The starting design was a 121-residue nanobody set against a STAS domain-containing protein from Chromobacteriaceae. All three of its CDR loops reached a largely helical face of the target, while framework residues leaned on a neighbouring loop. None of the binders here was made or tested, and all structures and binding effects are predictions.

Target sequence: MARARKKSDAQHSAPAALSTTPFQLTLSGEQTIYQAAELHQQLTEALGKHTAIQLELSCVSELDCAIAQVLIWLRGEAGARGVALEFIAPSQPVQDFIRLIGLQPLLPLEELAHGS

Starting nanobody: QVQLVESGGGSVQAGGSLRLSCAASGVTGSINMMGWFRQAPGKQREFVAAILVRSGEIYYADSVKGRFTITRDNAKNTMYLQMDSLKPEDTAVYYCNAFSFDSSGLPGMYWGQGTQVTVSS

Co-folded model of the target and the binder:
């Protein structure tokens, strides 16, 4: 009955009953370094419990480099775990900041605003 | 405390090749992304290429797709940019960039000093 965990493969997330309901999170207001630790923790927990994450950005009034790093981290980590990730309705301040720091290829949020 | 050191810049004729290297040291946490940006005189710094370390996903600016190849040596925390079919418009200072969280979970963005690439026609 008890199976010794002798496998070399790390599949520790597969048998955990992952929810197929997307984890939905709405960010609003200023999203800066002061929010980064809580956001990172919240998304880390979601990555362990869900097969999809939807991050709604329409009410974000400010973005800084710390939160941009959290978003890039989220994209890479979701990709490594096979978690579907969607950024929804990025506000103009979000789009402007990503353009300012030159990271549109990693976070192509303007493309979503144009409906391409 | 992450330090990034670029090498491999230089001068080359149009159509030639160069290979840039970026070695990361002082890493106490995890690197999330390593990438390259470039800045030509009088222009804004622009994205060139990046690797998301955990997923292995690679991104290129449209202007370099098919000509530049980014790779990473996981064991050495070293990233490379192979630049083929170089054009005069590729002339710029090339900067290595990394995003990481340190051991206490604080995010950080790091830049190298830059290496000059000059492509003559």
């Amino acid at each position: 009955m008890a199976r010794a965990r002798k496998k070399s493969d790390a599949q520790h997330s597969a048998p955990a009953a992952l929810s197929t309901t997307p984890f939905q999170l709405t960010l609003s207001g200023e999203q800066t370094i002061y929010q980064a630790a809580e956001l990172h923790q919240q998304l880390t927990e979601a990555l362990g419990k869900h097969t999809a994450i939807q991050l709604e950005l329409s009410c974000v009034s400010e973005l800084d480099c710390a939160i941009a790093q959290v978003l890039i981290w989220l994209r890479g980590e979701a990709g490594a775990r096979g978690v579907a990730l969607e950024f929804i309705a990025p506000s103009q301040p979000v789009q402007d900041f990503i353009r300012l720091i030159g990271l549109q290829p990693l976070l192509p949020l303007e493309e979503l605003a144009h409906g391409s | 405390q992450v330090q990034l050191v670029e090498s491999g810049g230089g001068s080359v004729q149009a159509g030639g090749s160069l290979r840039l290297s970026c070695a990361a040291s002082g890493v106490t946490g995890s690197i999330n992304m390593m990438g390259w940006f470039r800045q030509a005189p009088g222009k804004q710094r622009e994205f060139v290429a990046a690797i998301l370390v955990r997923s292995g996903e690679i991104y290129y600016a449209d202007s370099v797709k098919g000509r530049f190849t980014i790779t990473r040596d996981n064991a050495k925390n070293t990233m490379y940019l192979q630049m083929d079919s170089l054009k005069p418009e590729d002339t710029a200072v090339y900067y290595c960039n990394a995003f990481s969280f340190d051991s206490s979970g604080l995010p950080g963005m790091y830049w190298g000093q830059g290496t000059q690439v000059t492509v003559s026609s």

Residues are numbered sequentially along each chain, with no antibody numbering scheme. The binder's CDR1 lay against the target's Ile72, Trp73 and Leu106. CDR2 covered the target's Arg75 to Ala80, with binder Arg54 forming a salt bridge to Glu77. In CDR3, Phe99 packed against the target's Gln69, Ile72 and Leu103, and Phe101 against its His40 and Trp73. Each mutant was built on the best design so far, called the template, and compared with it.

## Mutant 1: R54G and F101P

With R54G in CDR2 and F101P in CDR3, the nanobody was predicted to bind far more weakly. It had no reliable pose, so its contacts could not be read. Glycine cannot replace the salt bridge to the target's Glu77, and proline offers no aromatic face to its His40 and Trp73. Either loss could have been responsible.

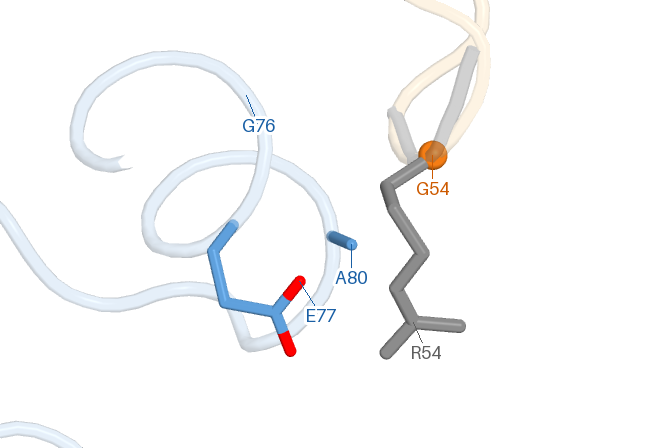
R54G laid onto the template's pose near target Gly76, Glu77 and Ala80, with the old side chain gray, the new one orange and the target blue. Throughout, dashed lines are the polar contacts of just the one model drawn; the text counts only contacts that most of the models share.

## Mutant 2: L52K and E57M

The CDR2 mutations L52K and E57M made the modelled interface deteriorate sharply, again leaving no trustworthy pose. Binder Leu52 had packed against the target's Arg75 and Gly76, and Glu57 had grazed Arg75. Adding a positive charge and removing a negative one beside that arginine may have caused repulsion.

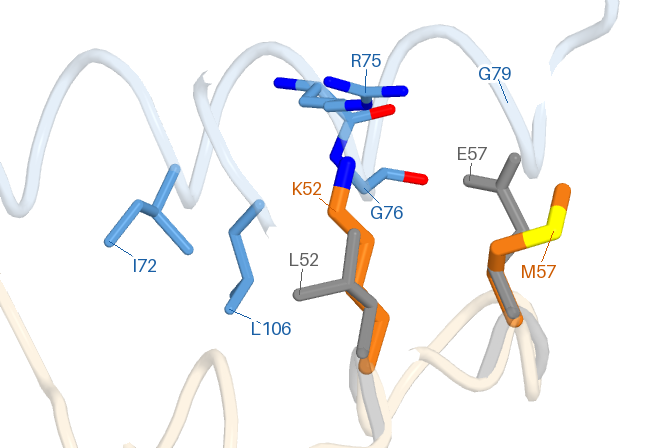
L52K and E57M laid onto the template's pose, near target Arg75, Gly76 and Leu106.

## Mutant 3: L106G and M109I

Combining L106G and M109I in CDR3 gave a mutant predicted to bind worse. The binder's residue 106 had no stable contact in either form. Ile109 packed against the target's Ala66 and Gln69, whereas methionine had reached Cys65, and binder Ala50 lost the target's Leu106. A more flexible loop or an awkward branched side chain might explain the decline.

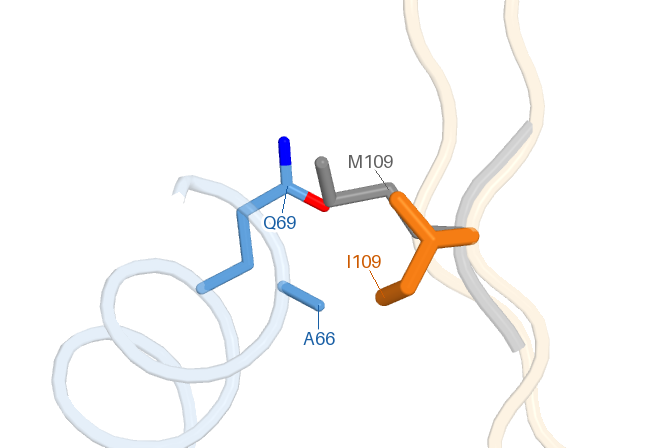
M109I beside target Ala66 and Gln69, with the template laid onto the mutant's pose.

## Mutant 4: N32D and M33F

N32D and M33F, both in CDR1, left predicted binding about the same. Asp32 still packed against the target's Trp73, though its charge sat near the like-charged Glu77, and Phe33 kept methionine's partners, Ile72 and Leu106. Elsewhere, new packing came with losses that included binder Gly108's backbone hydrogen bond to target Gln69. These may have cancelled out, and the template stayed.

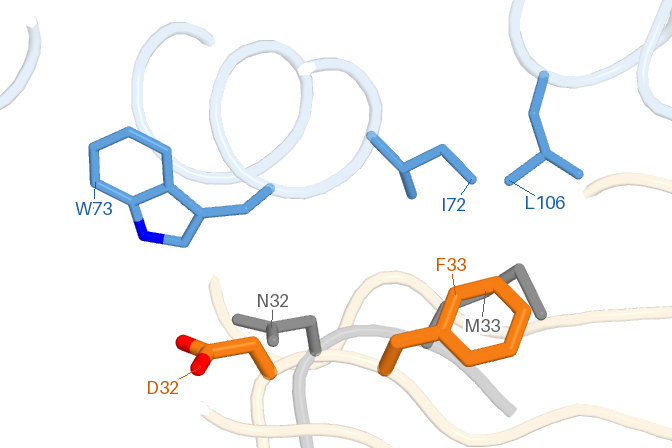
N32D and M33F beside target Ile72, Trp73 and Leu106.

## Mutant 5: S55N and F101L

The mutant carrying S55N in CDR2 and F101L in CDR3 was far inferior by the score. Asn55 traded serine's packing for a hydrogen bond to the backbone of the target's Gly76. Leu101 still reached target Trp73 but missed His40, and binder Asn32 lost Trp73. Leucine may have been too small to span both target rings, although S55N could share the blame.

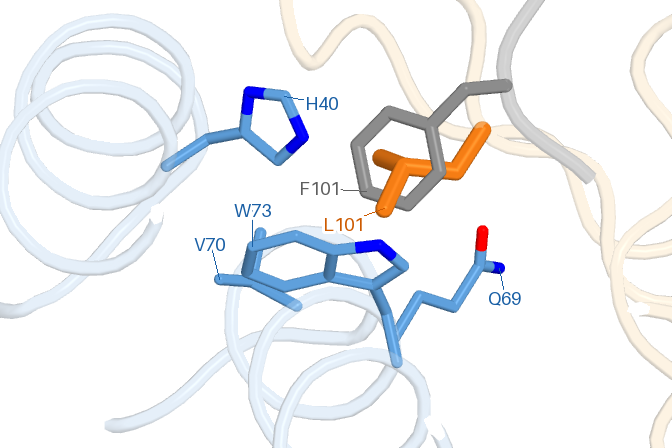
F101L among target His40, Gln69, Val70 and Trp73.

## Mutant 6: M33F and M109S

When M33F in CDR1 was paired with M109S in CDR3, the modelled interface improved. Phe33 packed against the target's Ile72 and Leu106, while Ser109 gave up Cys65 and only brushed Gln69. Binder Phe47 gained target Leu103, and Leu52 gained target Leu106, suggesting a snugger hydrophobic patch. M33F had brought no net gain alongside N32D, so it cannot take sole credit. Both mutations entered the template.

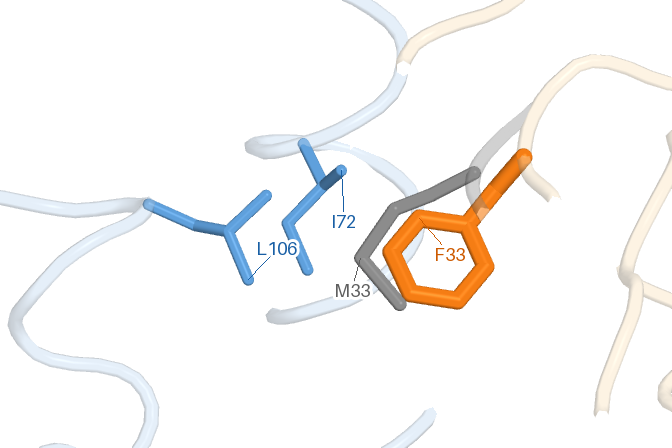
M33F against target Ile72 and Leu106.

## Mutant 7: F33M and S109Q

F33M in CDR1 and S109Q in CDR3 produced a nanobody predicted to bind more weakly. The restored methionine merely grazed the target's Leu106 and missed Ile72, and binder Leu52 also lost its hold on that leucine. Gln109 touched target Gln69 as lightly as serine had. The rigid ring at position 33 may therefore have been supporting the packing around it.

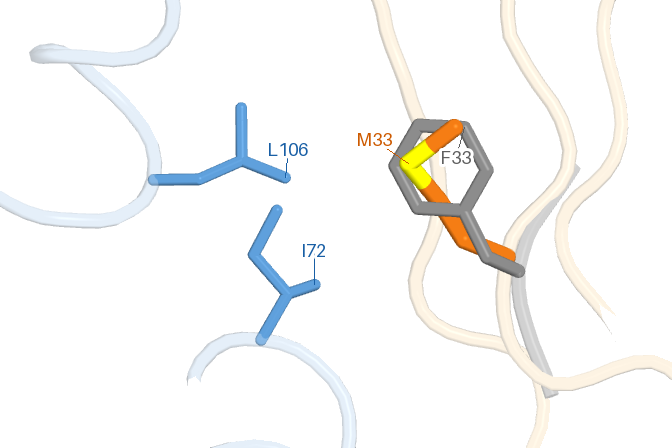
F33M beside target Ile72 and Leu106.

## Mutant 8: F99G and S109D

The modelled interface deteriorated with F99G and S109D in CDR3. Binder Phe99 had packed against the target's Gln69 and Ile72, but glycine scarcely touched Gln69. Asp109 hydrogen-bonded to that glutamine, as did binder Asn32 to its backbone. The new polar contacts apparently could not make up for a missing aromatic ring.

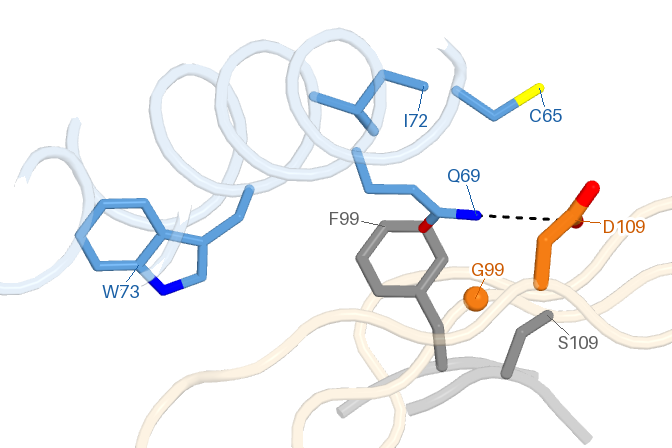
F99G and S109D near target Cys65, Gln69, Ile72 and Trp73.

## Mutant 9: S55Q and G105V

With S55Q in CDR2 and G105V in CDR3, the nanobody was predicted to bind more tightly. The mutated residues explained little: Gln55 kept only target Gly76 of serine's three partners, and Val105 made no lasting contact.

The whole pose shifted, however. In the framework, Phe37 gained the target's Ile101, Gln44 reached its Leu100, and Phe47 formed a backbone-to-backbone hydrogen bond with Ile101. These gains plausibly outweighed losses such as binder Phe33's contact with target Ile72. This mutant became the template.

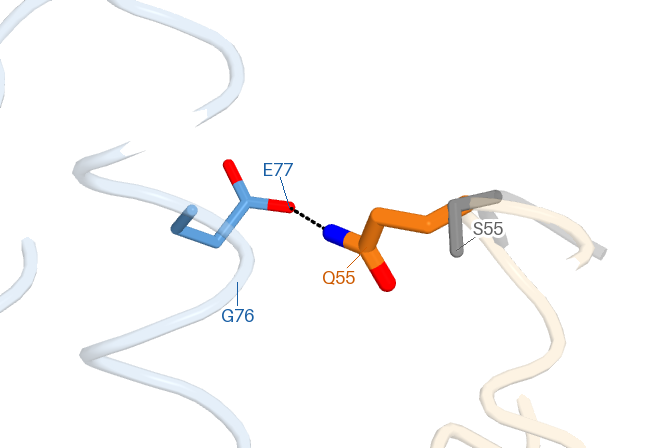
S55Q near target Gly76 and Glu77, with the previous template laid onto the mutant's pose.

## Mutant 10: R54I and Q55D

R54I and Q55D in CDR2 were together inferior by the score. Ile54 packed against the target's Gly76, Glu77 and Ala80 but could form no salt bridge, and Asp55 no longer held Gly76. Trading a positive charge for a negative one probably suited this acidic spot poorly.

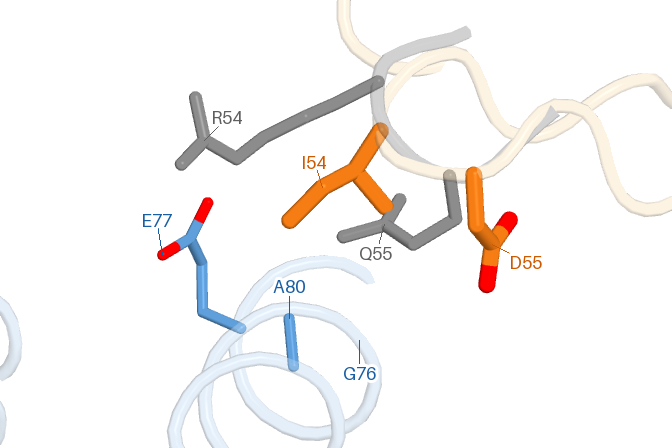
R54I and Q55D near target Gly76, Glu77 and Ala80.

## Mutant 11: Y59F and F99W

Y59F in CDR2 and F99W in CDR3 led to a mutant predicted to bind much worse. Phe59 kept the target's Pro105 and Leu106 and added Arg75. Trp99 held only target Gln69, whereas phenylalanine in the shifted pose had also covered Ala66 and Val70. Binder Leu52 and Trp111 lost packing too. The bulkier ring may have pushed its neighbours off the target, though the missing tyrosine hydroxyl could also have mattered.

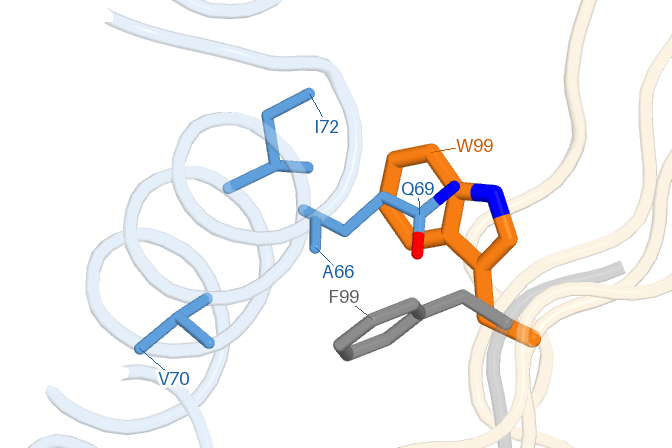
F99W among target Ala66, Gln69, Val70 and Ile72.

## Mutant 12: Q55G and Y59L

After Q55G and Y59L in CDR2, the modelled interface deteriorated markedly. Gly55 only skimmed the target, and Leu59 left the target's Pro105 and Leu106 for Arg75. Binder Glu57 gained a salt bridge to that arginine, but Phe37 lost target Ile101 and Phe47 lost target Leu106. A looser grip on the target's loop seems a likely cause.

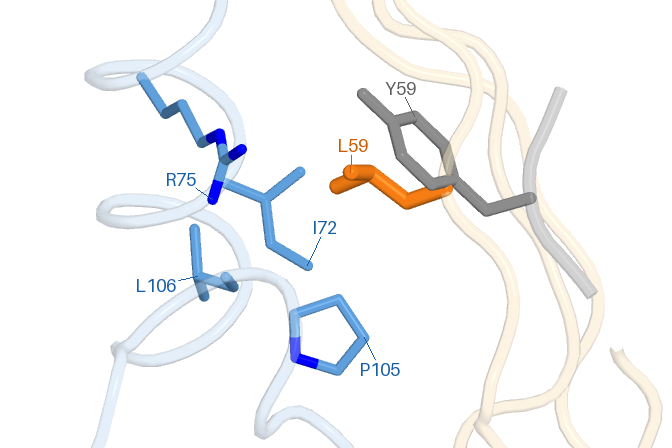
Y59L near target Arg75, Pro105 and Leu106.

## Mutant 13: F101Y and S109A

Two small CDR3 mutations, F101Y and S109A, gave a design predicted to bind far more weakly. Tyr101 kept the target's His40 and Trp73 but lost Val70. In the template, Ser109 had come to pack against target Ala66 and hydrogen-bond to Gln69, whereas alanine only grazed Ile33. Removing a useful hydroxyl at 109 or adding an unwelcome one at 101 could account for the drop.

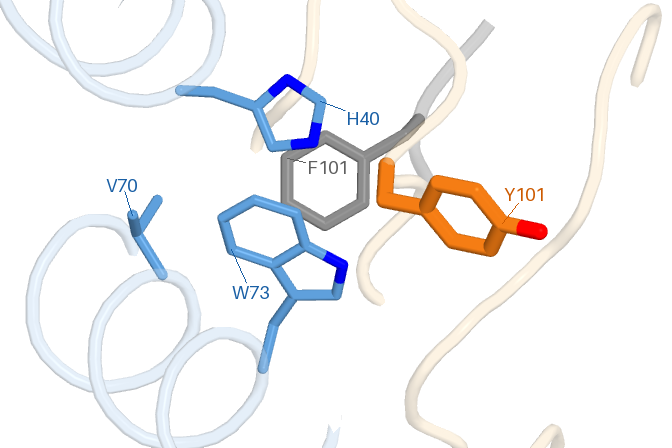
F101Y among target His40, Val70 and Trp73.

## Mutant 14: N32D and V105G

The mutant with N32D in CDR1 and V105G in CDR3 was predicted to bind better. Asp32 packed against the target's Trp73, which asparagine had been only brushing, and the restored Gly105 lightly touched its His40. Binder Gln55, Phe99 and Phe101 each shed a contact, so the contacts explain the gain only in part. N32D had given no net benefit in mutant 4, so its value may depend on context. Both mutations were carried forward.

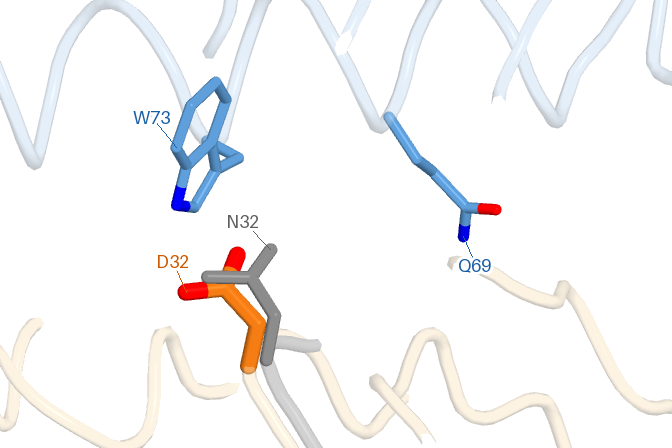
N32D beside target Gln69 and Trp73.

## Mutant 15: L52F and S109G

L52F in CDR2 with S109G in CDR3 proved far inferior by the score. Phe52 kept the target's Ile72 and Leu106 and added Gly76, but Gly109 lost serine's packing and hydrogen bond. The pose moved, and binder Asn97's hydrogen bond to target Gln69 also vanished, as did framework packing on target Ile101 and Leu103. Crowding at 52, lost anchoring at 109, or both may have displaced the binder.

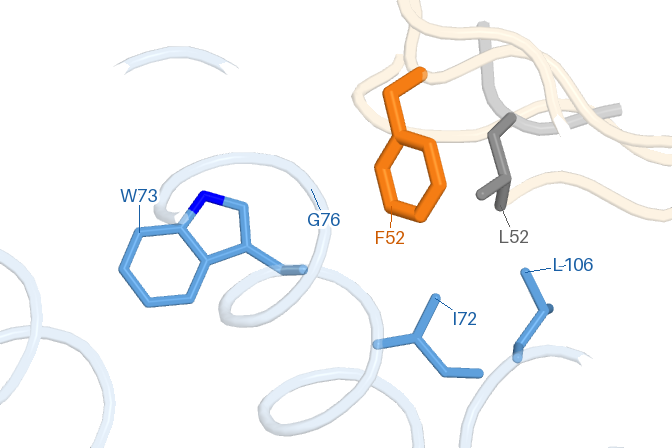
L52F among target Ile72, Trp73, Gly76 and Leu106.

## Mutant 16: N97Y and F101L

With N97Y and F101L in CDR3, the nanobody was predicted to bind far worse, and no dependable pose emerged. In the template, Asn97 hydrogen-bonded to the target's Gln69 and Phe101 spanned its His40 and Trp73. A bulky tyrosine may not fit the first role, and leucine had already missed His40 in mutant 5.

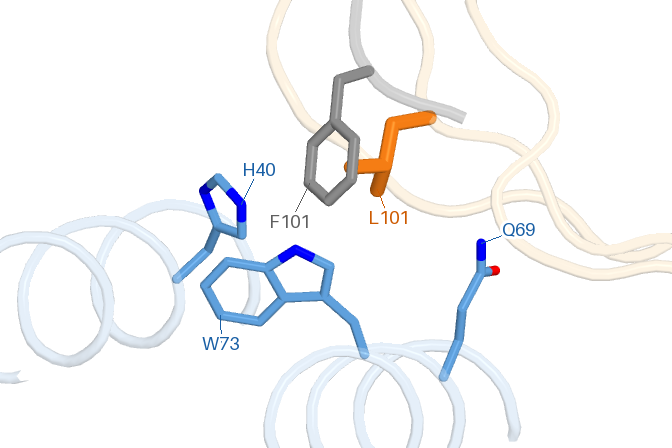
F101L near target His40, Gln69 and Trp73.

## Mutant 17: L52F and R54H

L52F and R54H in CDR2 caused the modelled interface to deteriorate steeply. Phe52 kept leucine's partners, target Ile72 and Leu106, but His54 hardly reached Glu77. Binder Gln55 gained a hydrogen bond to the backbone of target Gly76. Histidine is shorter than arginine and mostly uncharged, so the lost salt bridge is a plausible cause, though L52F had now appeared in two large declines.

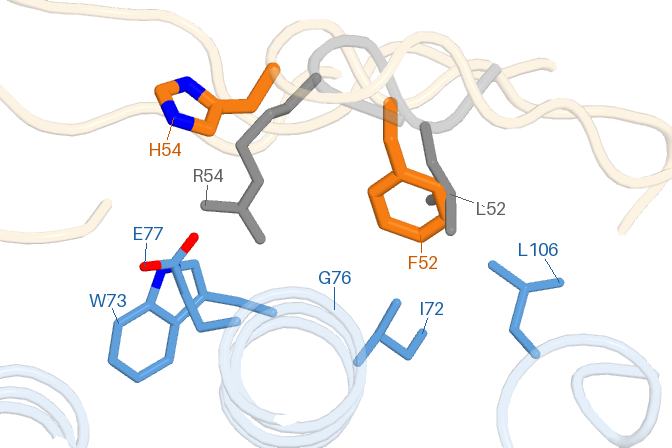
L52F and R54H near target Ile72, Gly76, Glu77 and Leu106.

## The final design

Mutant 14 was the best overall. It carried N32D, M33F, S55Q and M109S, had a confidently modelled interface, and was predicted to bind far more tightly than the starting design.

Final nanobody: QVQLVESGGGSVQAGGSLRLSCAASGVTGSIDFMGWFRQAPGKQREFVAAILVRQGEIYYADSVKGRFTITRDNAKNTMYLQMDSLKPEDTAVYYCNAFSFDSSGLPGSYWGQGTQVTVSS

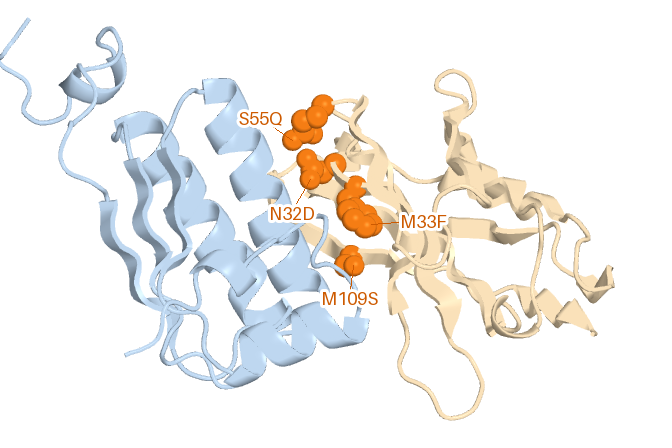
The final complex, with the target pale blue, the binder pale orange and the side chains that differ from the start shown as orange spheres.

## What this target wants

Every mutant changed two residues, so the preferences at single positions are inferences. The predictions favor hydrophobic cover for the target's Ile101 to Leu106. The binder's Phe33, Phe37, Phe47 and Tyr59 supplied aromatic rings there, Phe47 added a backbone hydrogen bond, and Leu52 linked target Leu106 to Ile72.

Along the target's helices, they favor phenylalanine at binder position 99, against Gln69 and Val70, and at 101, across His40 and Trp73. They also favor small polar side chains at 97 and 109 that hydrogen-bond to target Gln69, and a long, positive arginine at 54 for target Glu77. Binder Asp32, Pro107 and Trp111 completed the interface, resting on the target's Trp73, Ala36 and Ala37, and Cys65 respectively.

The predictions argue against replacing Arg54 or Phe101, making residue 99 much larger or smaller, putting lysine or phenylalanine at 52, swapping out Tyr59, or removing the hydroxyl of Ser109. A new hydrogen bond or salt bridge did not rescue the mutants that gave up aromatic packing at 59, 99 or 101.